The target is the enamine/imine deaminase from the Terrabacteria group.

Target sequence: MTIIKTLKAPKAIGPYSQGILVKDTLYVSGQLPVELETGVKIDDVYAATLKSLAYILEIVKAAGMVKENICKCTVYLKDLGDFATMNKAYSHFFGDHKPARAAFEVSKLPKDVVVEIDCIAVK

Starting minibinder sequence: GMAEERRRILERMAELRRRFERAEAEGDEEAWRRARAEALEVAEEIAELFPDDSELEEALIQLFIHGKRILDRIREAARRR

Structure prediction before any mutation:
Amino acid sequence: MTIIKTLKAPKAIGPYSQGILVKDTLYVSGQLPVELETGVKIDDVYAATLKSLAYILEIVKAAGMVKENICKCTVYLKDLGDFATMNKAYSHFFGDHKPARAAFEVSKLPKDVVVEIDCIAVK
Amino acid sequence: GMAEERRRILERMAELRRRFERAEAEGDEEAWRRARAEALEVAEEIAELFPDDSELEEALIQLFIHGKRILDRIREAARRR
Repeated sequence: MTIIKTLKAPKAIGPYSQGILVKDTLYVSGQLPVELETGVKIDDVYAATLKSLAYILEIVKAAGMVKENICKCTVYLKDLGDFATMNKAYSHFFGDHKPARAAFEVSKLPKDVVVEIDCIAVK
Repeated sequence: GMAEERRRILERMAELRRRFERAEAEGDEEAWRRARAEALEVAEEIAELFPDDSELEEALIQLFIHGKRILDRIREAARRR
């Protein structure tokens, strides 16, 4: 198994990797919507969703894959009332590509962010 | 050409950024909401015309970040009155 990392997504600060590649399958850790330079969380749900997905894509690209290799996403929301806004950004990001998905509200997210997203990608 | 469309989109986002700033200066949340709706229209154009342009995507993200910070300040100012 291969550790995947890139400077174009937040550093893994803790006992985890940005991504782990096992044969042709990439497991991507949950991406928090923070500005890369400052660490400041993004509070706009549309922008936050796009940012988490953009970080996922950077990790996917570091593994030699493309957006269309993303086959499953899990979306964790601070407030399920934000689902429609999250869904617009998600649709913007993926276009015609439609990964399998779960999306649900959680009691608390790290840094009190509005959204976190992880994914699985396959070659 | 597509270079001209890309430049038009960048110019439109710069204009929307200034509209957010003007809404704050006037304390006008409705003007803010109109600018936000237009920013979402620009987002749809980017998705259609430039789906793989990471620089445009980042500019769009920064526009929305800026707009949200402005909305928070408009609302905070209104509560302090």

All structures and binding effects described here were computed with a model, not measured.

Trial 1 combined D52Y and E58Q, and the variant underperformed the start in silico by a wide margin. Binder Glu58, on helix 3, had formed a salt bridge with target Lys51, and glutamine kept only a hydrogen bond. In the binder's loop, Asp52 had grazed target Lys67, whereas tyrosine hydrogen-bonded to target Glu68. Removing two acids near lysines probably cost electrostatic attraction.

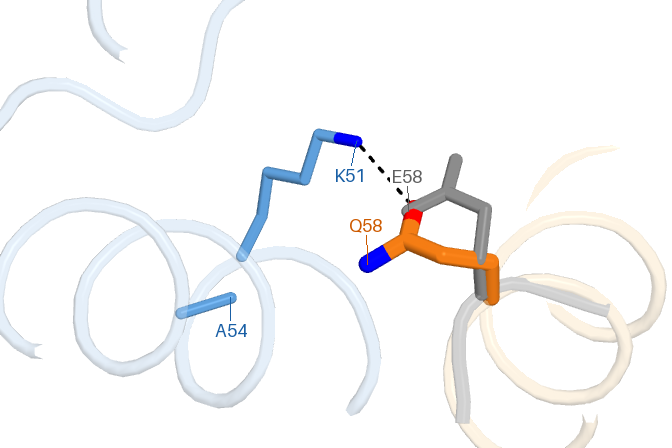
E58Q beside target Lys51 and Ala54, with the old side chain in gray, the new one in orange and target residues in blue. The close-ups each come from a single predicted structure, whose polar contacts are dashed; the discussion ignores those that don't recur across predictions.

Trial 2 made E44D and F64L in the starting design, and the modelled interaction got stronger. On binder helix 2, Glu44 had no steady partner, while the shorter aspartate lightly touched target Lys88. On helix 3, Phe64 had rested against target Tyr46, and leucine met both Tyr46 and Ala47. Either charge placement or nonpolar fit could have helped, and the pair went forward in the best design so far.

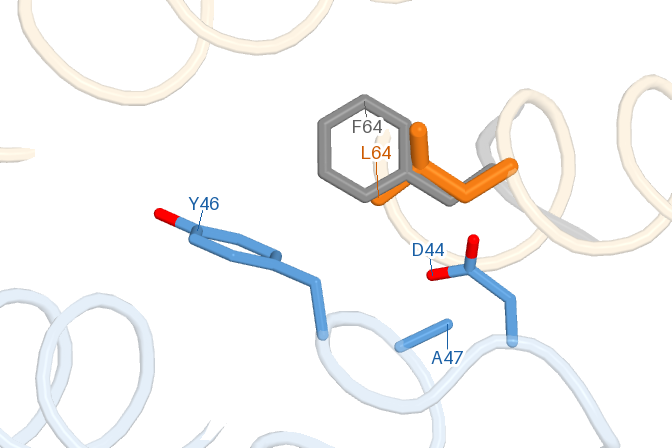
F64L with target Asp44, Tyr46 and Ala47.

In trial 3, R36K with L64Y was predicted to be very harmful. Lysine kept the salt bridge from position 36 of binder helix 2 to target Asp44. Tyrosine retained leucine's contacts with target Tyr46 and Ala47 and also met Asp44, so no lost contact explained the drop. Lysine may have held the acid less well than arginine, or the tyrosine hydroxyl may have been costly to bury.

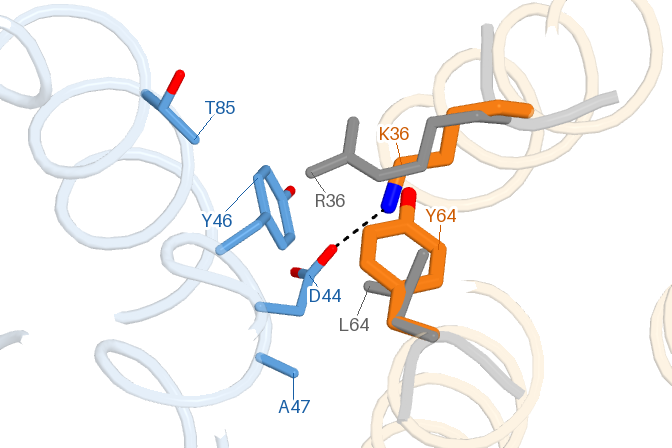
L64Y and R36K among target Asp44, Tyr46, Ala47 and Thr85.

Trial 4 paired L64Y with K68Y and badly underperformed the best design so far in silico. Binder Leu64 had lain against target Tyr46 and Ala47, and binder Lys68 against target Asp43 and Asp44, but the variant could not be placed reliably. Two bulky rings a helical turn apart, with a positive charge removed beside two acids, plausibly suited this patch poorly. Tyr64 was a shared suspect with trial 3, though not an isolated one.

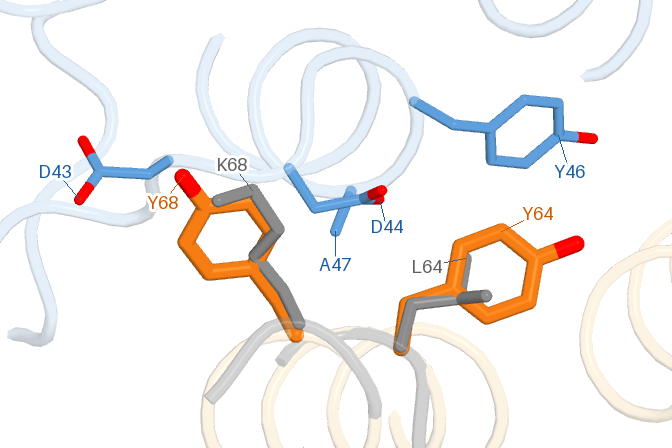
L64Y and K68Y near target Asp43, Asp44, Tyr46 and Ala47.

With R36V and R69P in trial 5, the modelled interaction became much weaker. Binder Arg36 and Arg69 lost their salt bridges to target Asp44 and Glu35, respectively, and neither replacement found a lasting partner. Proline could also have distorted helix 3. Target Glu35 gained a hydrogen bond from binder Gln62 but now sat near the like-charged binder Glu58, while binder Asp72 moved clear of target Asp43.

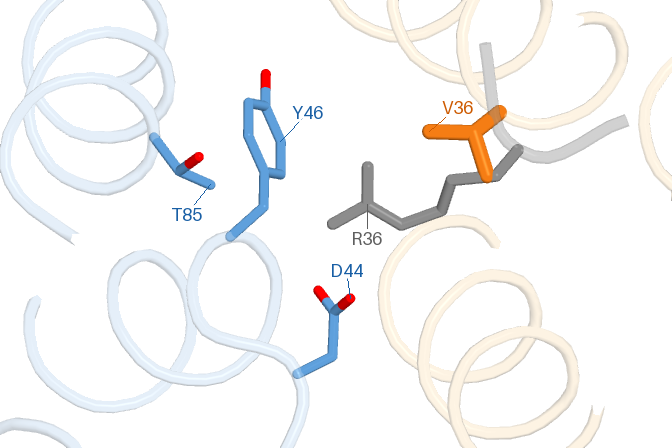
R36V with target Asp44, Tyr46 and Thr85.

Trial 6 introduced R36H and I61F, a pair predicted to do considerable harm. Histidine reduced the salt bridge with target Asp44 to a hydrogen bond. Binder Ile61, on helix 3, had nestled against target Leu50 and Lys51, whereas phenylalanine held no steady contact. Binder Ala43 and Ile46 also lost contacts with target His92, and binder Glu58 its bridge to Lys51, suggesting that the larger ring had shifted both helices.

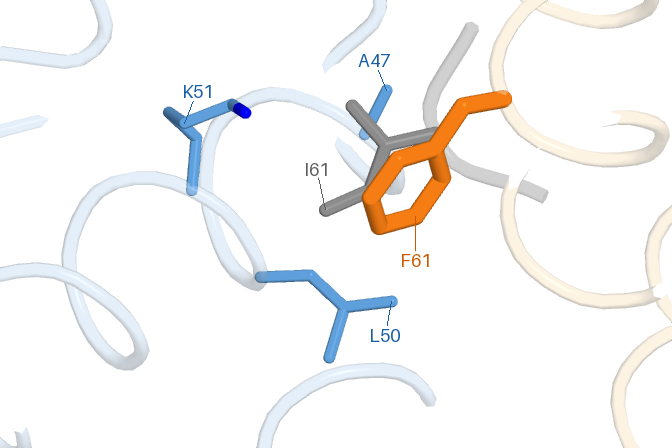
I61F beside target Ala47, Leu50 and Lys51.

A43Y and Q62F, in trial 7, greatly underperformed in silico. Binder Ala43, on helix 2, had sat against target Tyr46 and made a backbone hydrogen bond with target His92, while binder Gln62 had only brushed target Glu35. The model found no trustworthy arrangement for the variant. A lack of room for tyrosine at so close an approach seemed the likeliest cause.

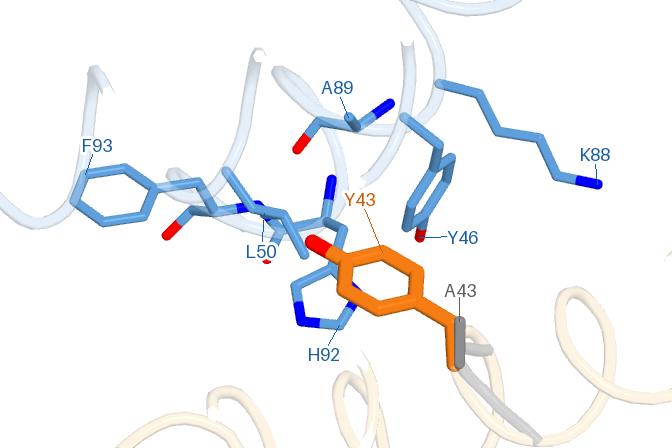
A43Y, laid onto the earlier design's pose, with target Tyr46, Leu50, Lys88 and His92.

Trial 8 tested D52Q with I65L, and the modelled interaction weakened. Glutamine gave up the faint contact between binder Asp52 and target Lys67. On helix 3, leucine leaned on target Ile42 as isoleucine had, and binder Ile61 added a contact with target Ala47. These small changes explained little, although the loss of the loop's negative charge echoed trial 1.

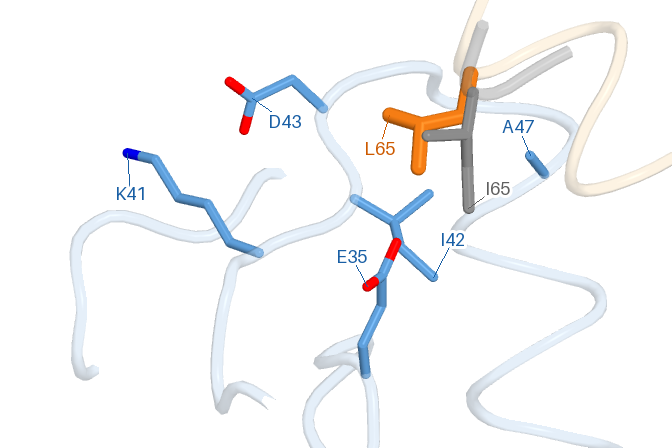
I65L near target Glu35, Ile42, Asp43 and Ala47.

Trial 9 brought in P51R and E57I, which together were predicted to be harmless but no real help. In the binder's loop, Pro51 had skimmed target Lys67, and arginine lay against target Gly95 instead. On helix 3, Glu57 had lightly touched target Leu50, Ala54, His92 and Phe93, of which isoleucine kept only Leu50. Binder Asp44, Leu60 and Ile61 gained contacts with target His92, Tyr46 and Ala47, respectively, while binder Ala43 and Ile46 lost theirs with His92. The changes may have cancelled out, and the variant was not kept.

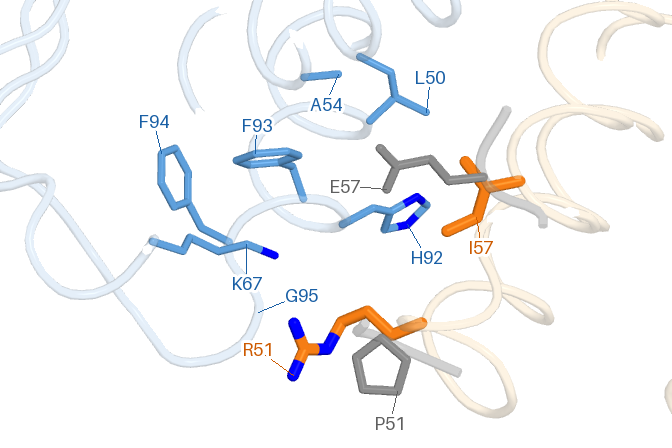
P51R and E57I with target Leu50, Lys67, His92, Phe93 and Gly95.

In trial 10, D44N and L60K made the modelled interaction far weaker. Binder Asp44 had been just within reach of target Lys88, and binder Leu60, on helix 3, had bordered target Tyr46, Leu50 and His92. The variant's placement was too uncertain to read new contacts. Neutralizing the acid and putting a charge into a largely nonpolar site were both plausible causes.

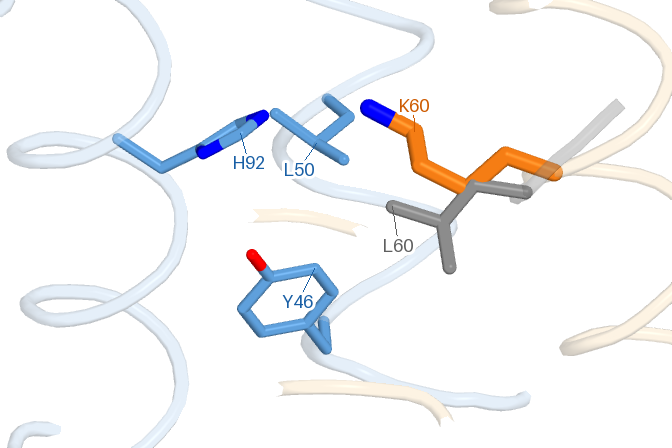
L60K beside target Tyr46, Leu50 and His92.

Trial 11 combined L40M with P51R and outperformed the best design so far in silico. On binder helix 2, the flexible methionine kept leucine's contact with target Tyr46, and binder Arg51 again reached target Gly95. As in trial 9, binder Asp44 hydrogen-bonded to target His92 in place of the Ala43 and Ile46 contacts, and binder Leu60 settled against Tyr46. This time binder Asp52 also formed a salt bridge with target Lys67. That bridge or methionine's fit may have made the difference, and both substitutions were carried forward.

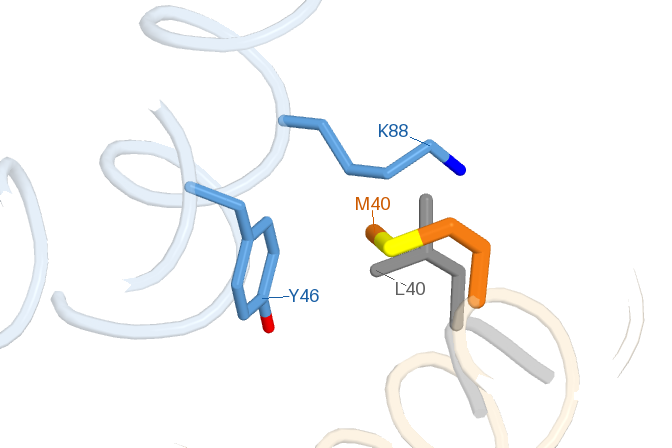
L40M with target Tyr46 and Lys88.

E57I and L64F followed in trial 12 and were predicted to be helpful. Binder Ile57 kept only a light touch on target Leu50, but it removed a charge from beside nonpolar residues. The restored Phe64 lay against target Asp44 and Tyr46, while both it and binder Ile61 lost contact with target Ala47. Binder Met40 now reached target Lys88, and binder Arg51 met target Phe93 and hydrogen-bonded to the His92 backbone. Both substitutions were kept, though comparison with trials 2 and 9 suggested that their value depended on the accompanying residues.

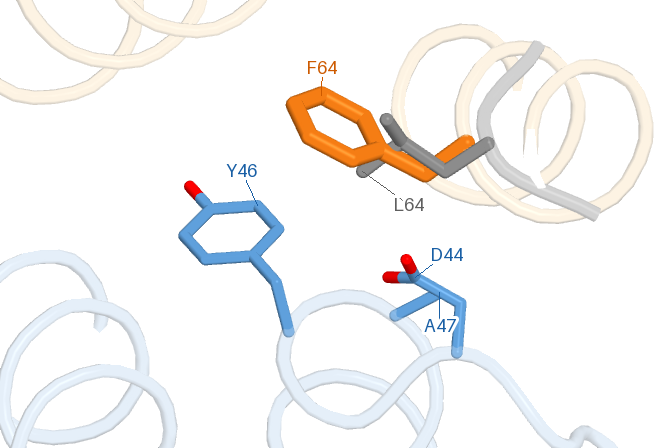
L64F beside target Asp44, Tyr46 and Ala47.

Trial 13 made D52S and F64P, and the variant underperformed severely in silico. It removed the binder acid paired with target Lys67 and the ring resting on target Asp44 and Tyr46, and no dependable binding mode emerged. Proline lacks the backbone amide hydrogen that a helix needs, so it may also have disrupted helix 3.

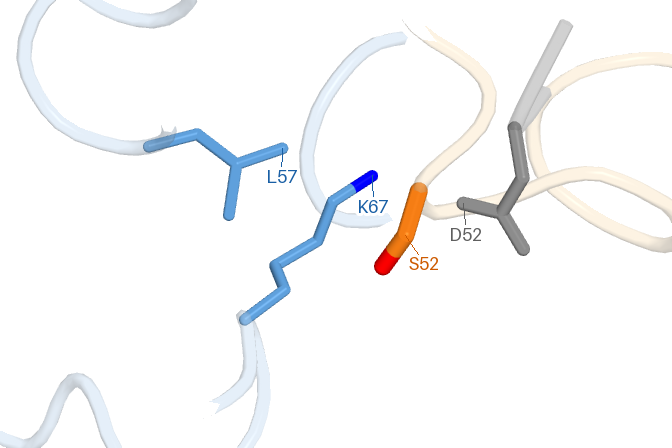
D52S near target Leu57 and Lys67.

With I65A and K68R in trial 14, the modelled interaction stayed about the same. Alanine still touched target Ile42 despite its smaller size. Arginine kept lysine's contacts with target Asp43 and Asp44 and added a hydrogen bond to the Asp43 backbone. Both substitutions may have been tolerated, or one may have offset the other. Neither was carried forward.

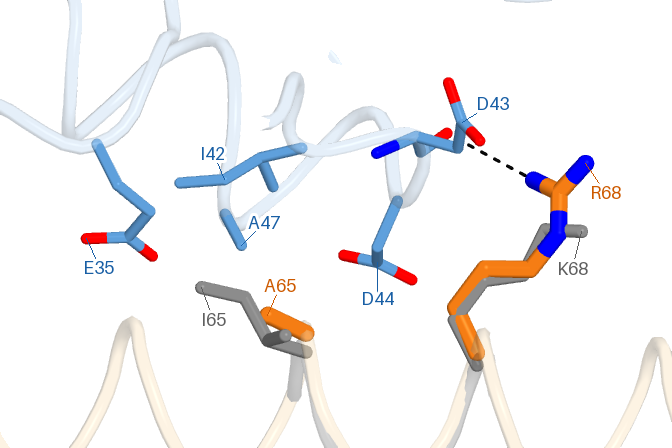
K68R and I65A with target Ile42, Asp43 and Asp44.

Trial 15 paired M40W with F64L and was predicted to be strongly harmful. Tryptophan kept methionine's contacts with target Tyr46 and Lys88 and added Thr85. Binder Leu64 stayed on Tyr46 and traded target Asp44 for Ala47, while binder Leu60 came away from Tyr46. Since Leu64 had served in earlier leading designs, crowding by tryptophan was the likelier explanation.

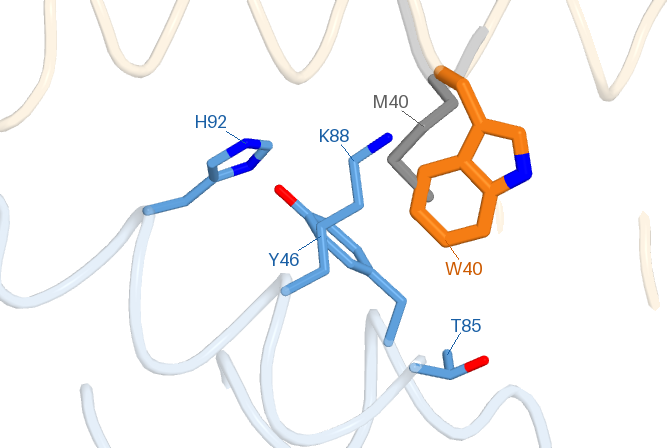
M40W among target Tyr46, Thr85, Lys88 and His92.

In trial 16, R51N and I65A performed about level with the best design so far in silico. Asparagine gave up arginine's packing against target Phe93 and Gly95, but hydrogen-bonded to target Lys67 and the backbones of His92 and Phe93, which may have compensated. Binder Ala65 again stayed in contact with target Ile42. The pair was not adopted.

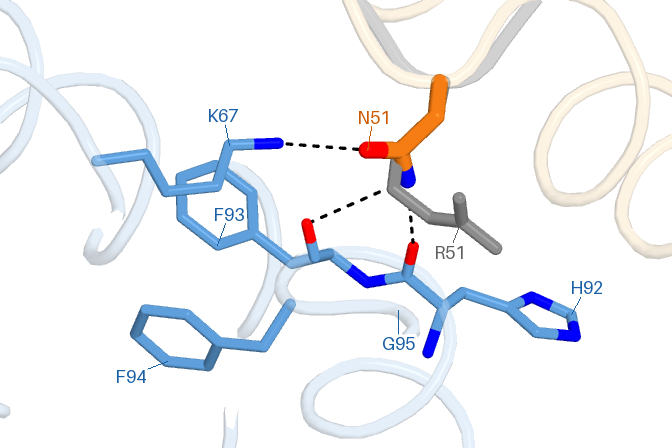
R51N with target Lys67, His92, Phe93 and Gly95.

The best design overall came from trial 12 and far outperformed the start in silico. It carried L40M, E44D, P51R and E57I, with position 64 back at its original phenylalanine.

Final sequence: GMAEERRRILERMAELRRRFERAEAEGDEEAWRRARAEAMEVADEIAELFRDDSELIEALIQLFIHGKRILDRIREAARRR

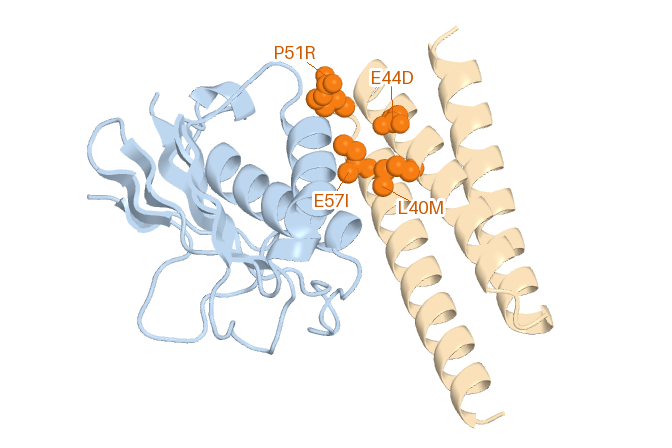
The whole final complex, with the target in pale blue, the binder in pale orange and side chains that differ from the start as orange spheres.

Because substitutions came in pairs, the preferences of single positions remained inferences. The predictions favored a nonpolar cluster around target Tyr46, made of binder Met40, a small Ala43, Leu60 and phenylalanine or leucine at 64. Beside it, binder Ile61 covered target Leu50 and Lys51, and binder Ala47 met target His92. Around this core they favored complementary charges: binder Arg36 and a lysine or arginine at 68 facing the target's Asp43 and Asp44 patch, and binder acids at 44, 52 and 58 facing target Lys88, Lys67 and Lys51, respectively. Binder position 51 appeared to accept arginine or asparagine, and 65 isoleucine or alanine. The predictions argued against replacing binder Arg36, neutralizing those acids, placing large rings at 40, 43 or 61, tyrosine at 64 or 68, a charge at 60, or proline within helix 3.